Client: My target is a cytidine deaminase from Pseudomonadota, and its most distinctive residue at the site is a tyrosine cradled by the second and third helices of my minibinder.

The target sequence is: MSLFDDAIKVRENAYAPYSNFNVGAAVKTKDGTVYVGCNVENVAYPEGTCAEAGAIAAMCAAGEREIVEVAVVADSPTPVTPCGGCRQKLSEFADPDAPIKMYNLNGDVLEMKARDLLPGVFTTDHMSNT

The starting design is: GEERERLERKAQALIDLLEYMLEVAEEKAPGQEELMAQIKYLINVVELYKDGNSPSAETIREFKEGVYDIYEDILFYGIEVDEERVEDVLNNV

Folding the sequences together gives this model.
Amino acid sequence: MSLFDDAIKVRENAYAPYSNFNVGAAVKTKDGTVYVGCNVENVAYPEGTCAEAGAIAAMCAAGEREIVEVAVVADSPTPVTPCGGCRQKLSEFADPDAPIKMYNLNGDVLEMKARDLLPGVFTTDHMSNT
Amino acid sequence: GEERERLERKAQALIDLLEYMLEVAEEKAPGQEELMAQIKYLINVVELYKDGNSPSAETIREFKEGVYDIYEDILFYGIEVDEERVEDVLNNV
């Protein structure tokens, strides 16, 4: 089962009555174990959690701390991108070179490295001559 | 009372700002569907707050933080907005 398949499966359990936008996430740790989460919204805005936060919580509960690959999936015509809070949470645990793979349900993918999730992590060398 | 009315005006200002940012995102970045979903989410919960029985200044601050997070995403994706307008609303709420 691919990381994409894991993210699709857990997405089915999302609780998103306020956005109607269901997201699934799967993170793979250095030892090859996969942890999953889906978004869980709350009418009290700060109490909502993103799919990535759920996956990270499961990982940490198992004693793991280092993410080497991420898949995020939602139903959209183009691959989804993580929100800013989710990008911050992933950046705390992901190896800087870890691929972050953003999918739609058709398997179209946008990939970036964890180092590129926050504005302050871009370097001029990464962006040079483009 | 007066405090409730003030908090409701602040909530409405945040809704108006969120609707502005949603319009801009729909026009300039229609492929950023998670961003637009987050804007809609926050609009819906702020509307529920306005219709609710117990508005609080703490809840307004929480919404303001959510609006700021959306604004940071808008900037991250290079979506052009009237930044002075956004910052003026956030500073006065």
């Amino acid at each position: 089962m691919s990381l994409f398949d894991d993210a699709i499966k857990v997405r089915e359990n999302a609780y998103a009555p306020y956005s109607n936008f269901n997201v699934g996430a799967a993170v793979k740790t250095k030892d090859g174990t996969v942890y999953v989460g889906c978004n869980v919204e709350n009418v009290a805005y700060p109490e909502g959690t993103c799919a990535e936060a759920g996956a990270i919580a499961a990982m940490c509960a198992a004693g793991e701390r280092e993410i080497v690959e991420v898949a995020v999936v939602a139903d959209s015509p183009t691959p989804v991108t993580p929100c800013g809070g989710c990008r911050q949470k992933l950046s705390e645990f992901a190896d800087p070179d870890a691929p972050i793979k953003m999918y739609n349900l058709n398997g179209d993918v946008l990939e970036m490295k964890a180092r590129d999730l926050l504005p302050g992590v871009f370097t001029t060398d990464h962006m040079s001559n483009t | 009372g007066e405090e409730r009315e003030r908090l409701e005006r602040k909530a409405q200002a945040l809704i108006d700002l969120l609707e502005y940012m949603l319009e801009v995102a729909e026009e300039k970045a229609p492929g950023q569907e998670e961003l637009m979903a987050q804007i809609k989410y926050l609009i819906n919960v702020v509307e529920l707050y306005k219709d609710g029985n117990s508005p609080s200044a703490e809840t307004i601050r929480e919404f303001k933080e959510g609006v700021y997070d959306i604004y940071e995403d808008i900037l991250f994706y290079g979506i052009e907005v009237d930044e002075e307008r956004v910052e003026d609303v956030l500073n006065n709420v």

Consultant: That is target Y45, met by binder Y41, L42, V45 and F63. All structures and outcomes here come from computation, not from experiment.

Client: The first trial makes E33S and F76W in the binder. E33 rests against target F21, S76 and P77, and F76 against target R87 and P119. What happens?

Consultant: Predicted affinity rises, and both replacements carry forward. S33 keeps target F21 and S76, while W76 adds target L117 and F122 to the old contacts. The larger ring probably covers more nonpolar surface, though either replacement could be responsible.

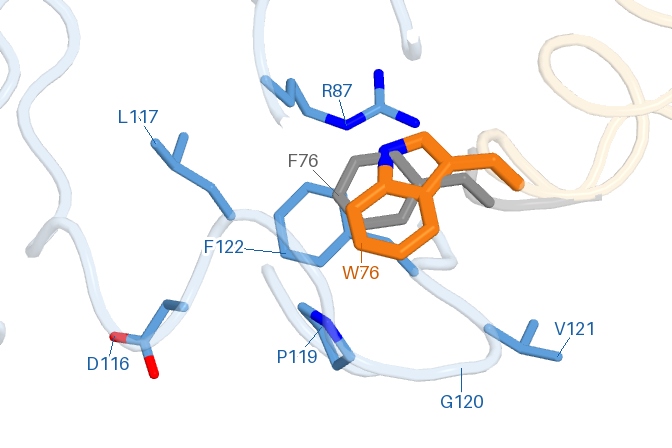
F76W near target R87, L117, P119 and F122, with the old side chain gray, the new one orange and target residues blue. The close-ups each come from a single predicted structure, whose polar contacts are dashed; some don't hold up in repeat predictions, and the text doesn't count them.

Client: What about L42Y? That leucine lies against target Y45.

Consultant: Predicted affinity falls sharply, so leucine stays. No reliable bound arrangement emerges, perhaps because a bulkier, rigid ring cannot fit beside the target's tyrosine.

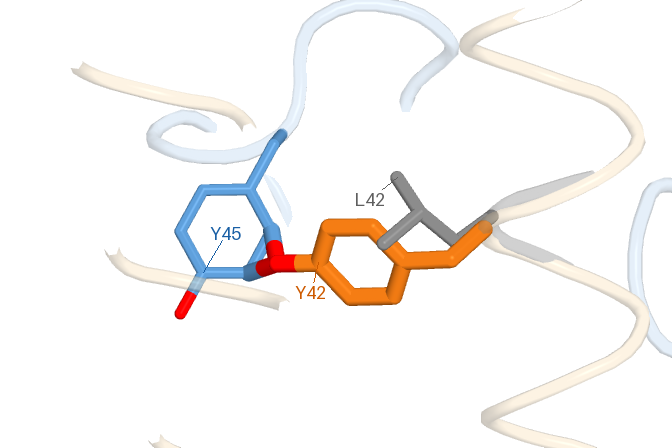
L42Y beside target Y45.

Client: And V45Q, where the valine touches target Y18, V43 and Y45?

Consultant: It underperforms badly in silico and is dropped. Glutamine hydrogen-bonds to the target V43 backbone and keeps Y45, but loses Y18, while binder E34 loses target P82. This patch seems to prefer a compact hydrophobic group.

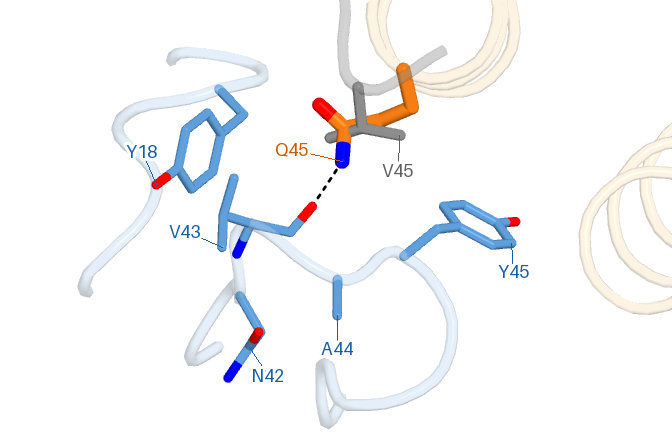
V45Q among target Y18, V43 and Y45.

Client: Next come Y41I and Y77L. Binder Y41 touches target Y18, S19, E41 and Y45 and hydrogen-bonds to the N42 backbone. Binder Y77 touches and hydrogen-bonds to target T81.

Consultant: The pair is computed to be strongly unfavorable and is discarded. The binder's placement becomes uncertain. Shorter aliphatic chains probably lack the tyrosines' reach and cannot form their hydrogen bonds, but the two effects are not separated.

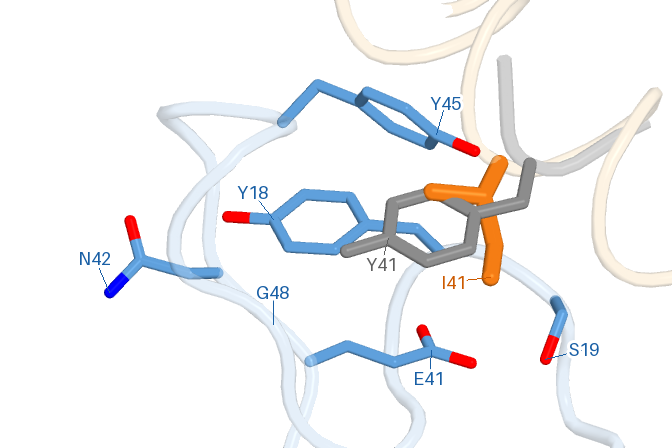
Y41I among target Y18, S19, E41, N42 and Y45.

Client: How do S33N and A37D fare? Both old residues contact target F21, and S33 also meets target S76.

Consultant: They are expected to reduce affinity greatly, so neither is kept. The complex cannot be modelled with confidence. A carboxylate against the F21 ring is a plausible cause, although the asparagine may contribute.

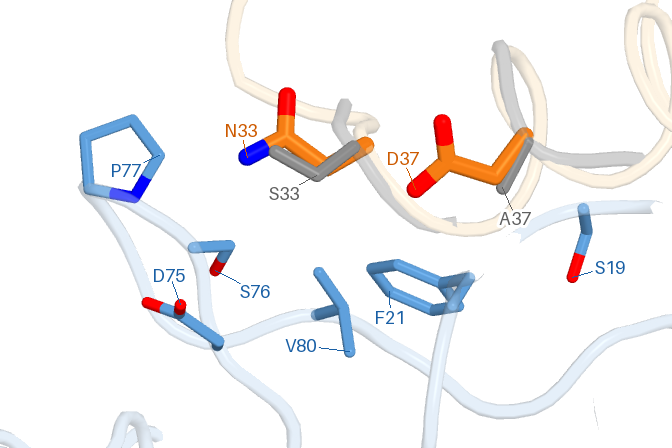
S33N and A37D near target S19, F21, S76 and P77.

Client: What of Y49H with Y77F? Binder Y49 has no stable target contact, while Y77 leans on target T81 and hydrogen-bonds to it.

Consultant: This trial outperforms the best design so far in silico and takes its place. H49 reaches target V43, and F77 stays against T81 without the hydrogen bond. The hydroxyl at 77 therefore looks dispensable, though the gain cannot be assigned to either replacement.

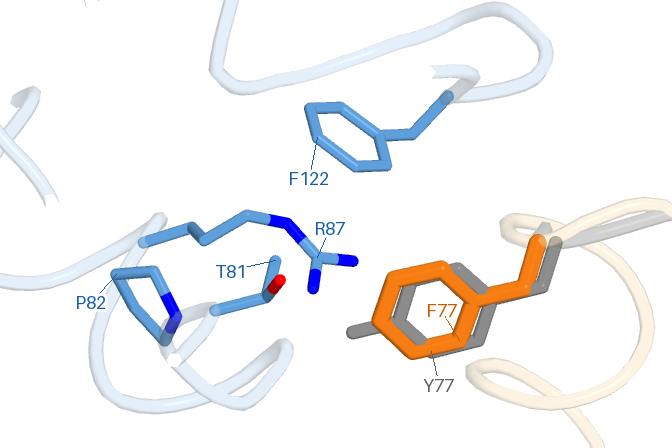
Y77F near target T81, P82, R87 and F122.

Client: Then F77P changes that same ring on target T81.

Consultant: Predicted affinity decreases, and F77 remains. Proline makes no lasting contact, although binder Q32 and S33 gain hydrogen bonds to target T81 and S76, respectively. These apparently cannot offset the missing ring, and proline may also distort the helix.

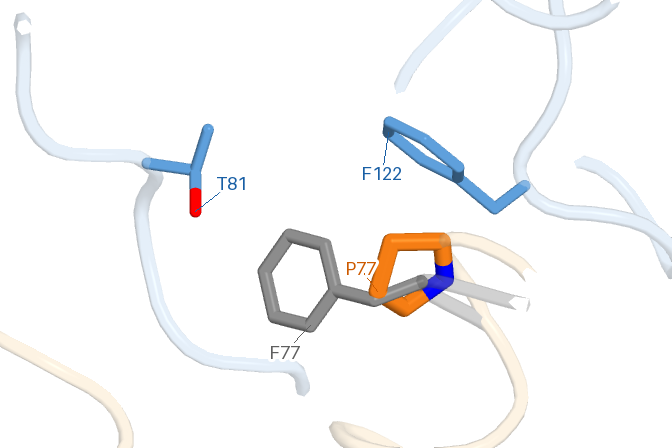
F77P near target T81 and F122.

Client: What about L48F and E62F? Binder L48 touches target Y18, and E62 touches target P46.

Consultant: Together they are computed to be unfavorable and are set aside. F48 contacts target V43 instead of Y18, while F62 stays on P46. The rings may add bulk without improving the fit, but which one costs more is unclear.

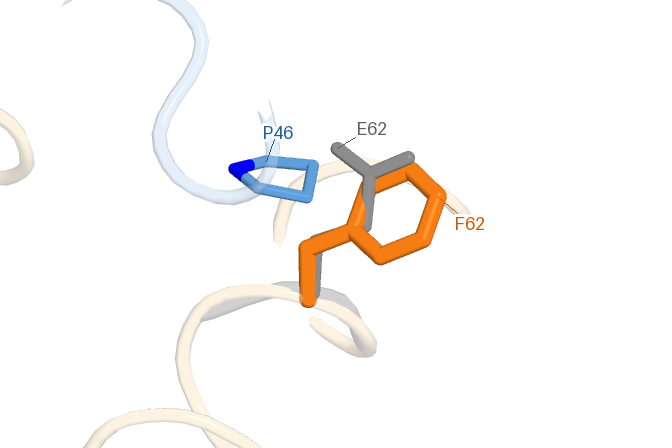
E62F beside target P46.

Client: And L48V alone, again starting from leucine against target Y18?

Consultant: Predicted affinity increases, so V48 is adopted. It contacts target V43, and binder W76 gains target V121. Phenylalanine also reached V43, so that contact may not be the whole explanation. Valine's smaller size could let the helix settle better.

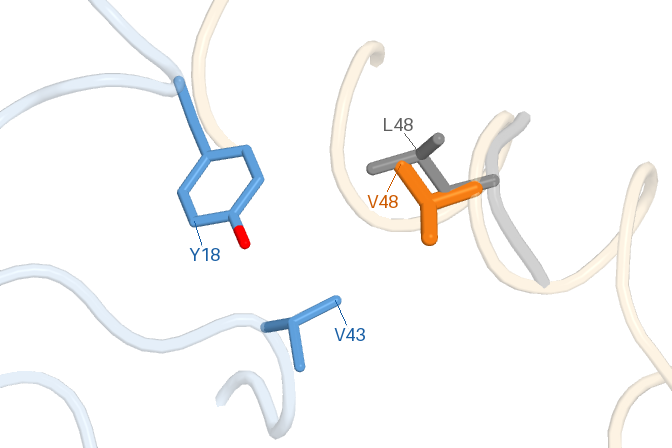
L48V near target Y18 and V43.

Client: K40Q replaces a lysine that only grazes target Y18. Does it matter?

Consultant: Predicted affinity is essentially unchanged, and K40 stays. Glutamine brushes Y18 just as lightly, suggesting that neither side chain contributes much.

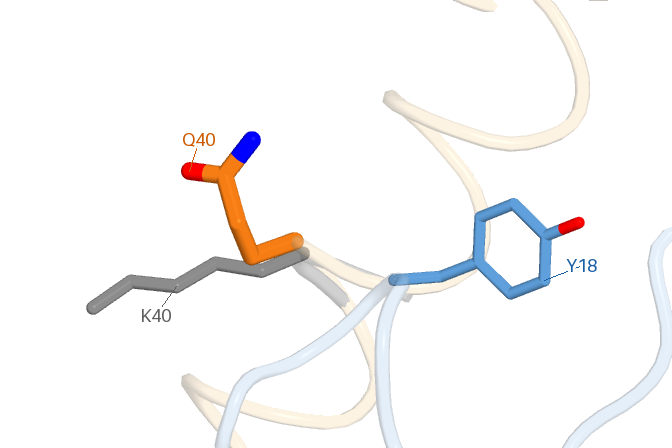
K40Q near target Y18.

Client: Now take A37Y and F63E. Binder A37 sits against target F21, and F63 against target Y45.

Consultant: That design underperforms by a wide margin in silico and is dropped. Y37 touches target S19 and F21, but E63 has no persistent partner. Binder S33 also loses F21, and D73 loses target C83 and its salt bridge to R87. Uncovering Y45, crowding at 37, or both could shift the binder.

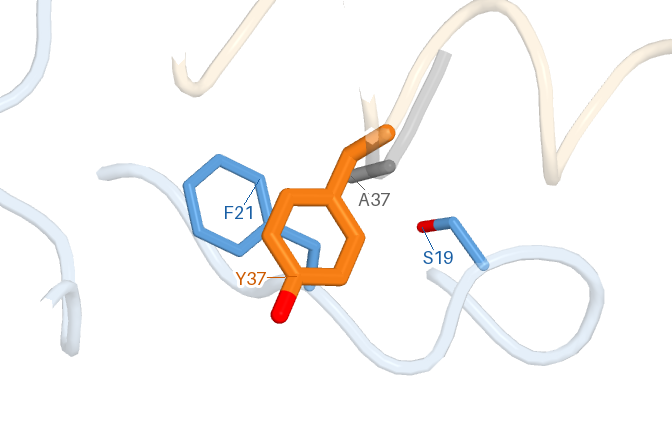
A37Y beside target S19 and F21.

Client: What follows from E34V and D73V? Binder E34 now touches target F21, V80, P82 and C83. Binder D73 touches target C83, hydrogen-bonds to the G84 backbone and pairs with the charge of R87.

Consultant: Predicted affinity falls steeply, and neither is retained. V34 keeps only F21, and V73 has no consistent contact. Binder G31 loses its hydrogen bond to target T78, W76 loses target R87, and S33 trades packing for a hydrogen bond at target S76. Removing the polar anchor at 73 and shortening residue 34 may both hurt.

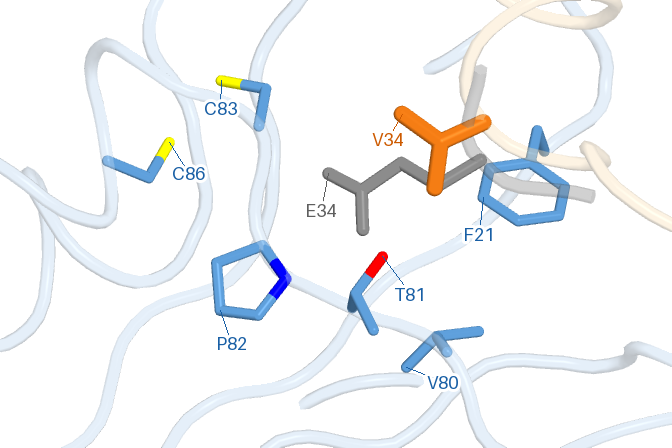
E34V near target F21, V80, P82 and C83.

Client: How about Y41N with D73N? Binder Y41 currently meets target Y18, E41, Y45 and the N42 backbone, and D73 again holds target C83, G84 and R87.

Consultant: The combination is expected to reduce affinity severely, so both originals stay. N41 touches only target S19 and E41. N73 keeps its partners, but a hydrogen bond replaces the salt bridge. Binder W76 loses target V121 and swaps its hydrogen bond to P119 for packing. The missing ring and the missing charge are both plausible causes.

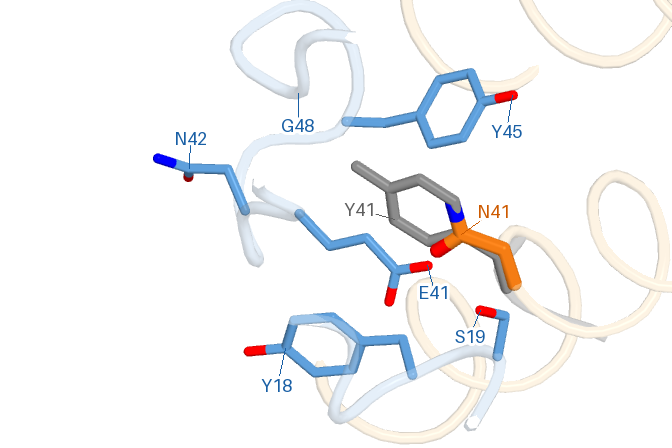
Y41N among target Y18, S19, E41, N42 and Y45.

Client: What does E34R do? The glutamate lies against target F21, V80, P82 and C83.

Consultant: It is computed to be favorable and joins the best design so far. Arginine touches target F21, V23 and V80 and forms a salt bridge with E52. Its long chain probably spans the nonpolar residues to bring a positive charge to that acid. Binder S33 and Q38 gain hydrogen bonds to target S76 and Y45, respectively, while W76 loses target V121 and its bond to the P119 backbone.

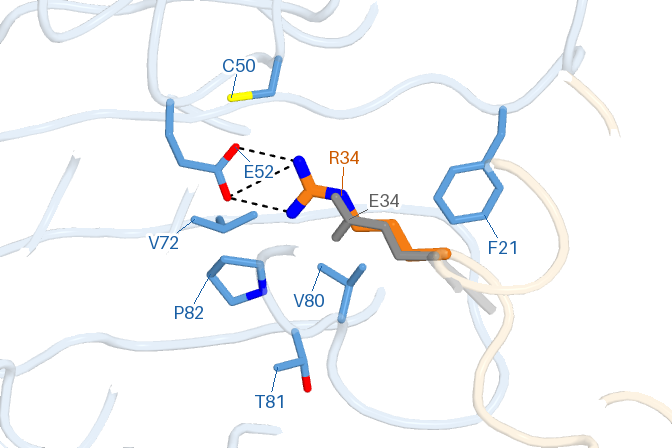
E34R near target F21, E52 and V80.

Client: And V81I, in a binder loop with no regular target contact?

Consultant: It performs about the same in silico, so valine is retained. Isoleucine does not engage the target either, which probably explains the result.

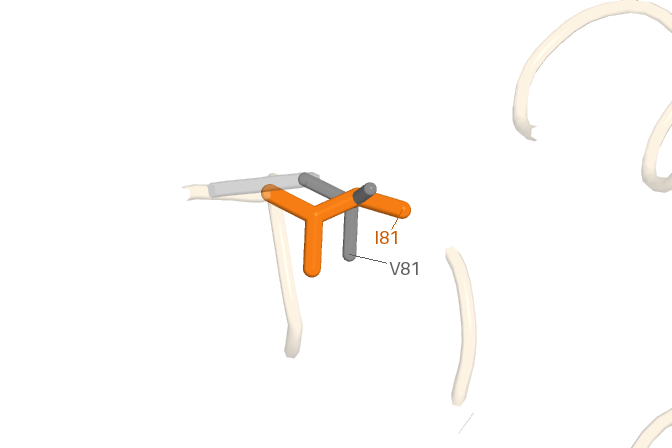
V81I, with no target residue close enough to be drawn.

Client: What about G31E and E87R? The backbone of binder G31 hydrogen-bonds to target T78, while binder E87 has no steady partner on the target.

Consultant: Predicted affinity holds about level, and neither is adopted. E31 keeps the backbone bond and adds packing against T78, while binder R87 stays out of the interface. That bond apparently does not require glycine.

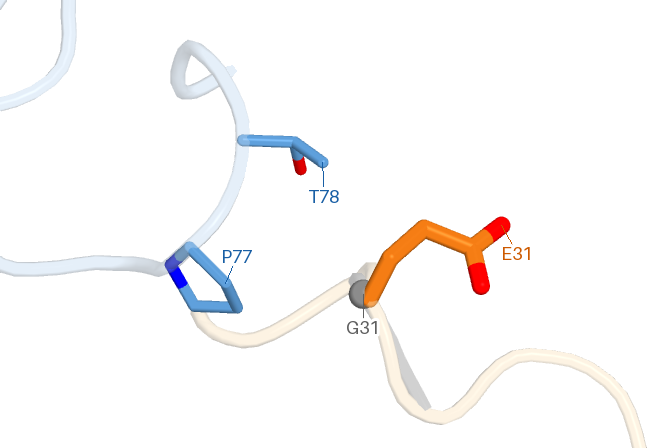
G31E beside target P77 and T78.

Client: Which design is best overall?

Consultant: The one carrying E33S, E34R, L48V, Y49H, F76W and Y77F. It far outperforms the starting design in silico, and its interface is predicted with confidence.

Its sequence is: GEERERLERKAQALIDLLEYMLEVAEEKAPGQSRLMAQIKYLINVVEVHKDGNSPSAETIREFKEGVYDIYEDILWFGIEVDEERVEDVLNNV

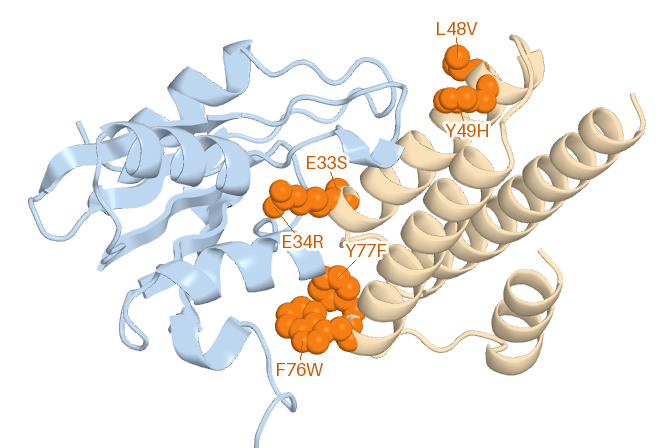
The final complex, with the target pale blue, the binder pale orange and side chains that differ from the start as orange spheres.

Client: So what does this target want from a binder?

Consultant: Around target Y18, V43 and Y45, the predictions favor binder aromatics at 41 and 63 and modest hydrophobic side chains at 42, 45 and 48, with H49 alongside. Near target F21, they favor small binder residues at 33 and 37 and an arginine at 34 that reaches target E52. Toward target T81, R87 and P119, they favor aspartate at binder 73, tryptophan at 76 and phenylalanine at 77.

Single replacements support the preferences at 34, 42, 45, 48 and 77, while the others rest on paired changes. The predictions argue against tyrosine at 42, glutamine at 45 and proline at 77. With less certainty, they also discourage charge or bulk at 37, removing the rings at 41 and 63, and neutralizing the aspartate at 73.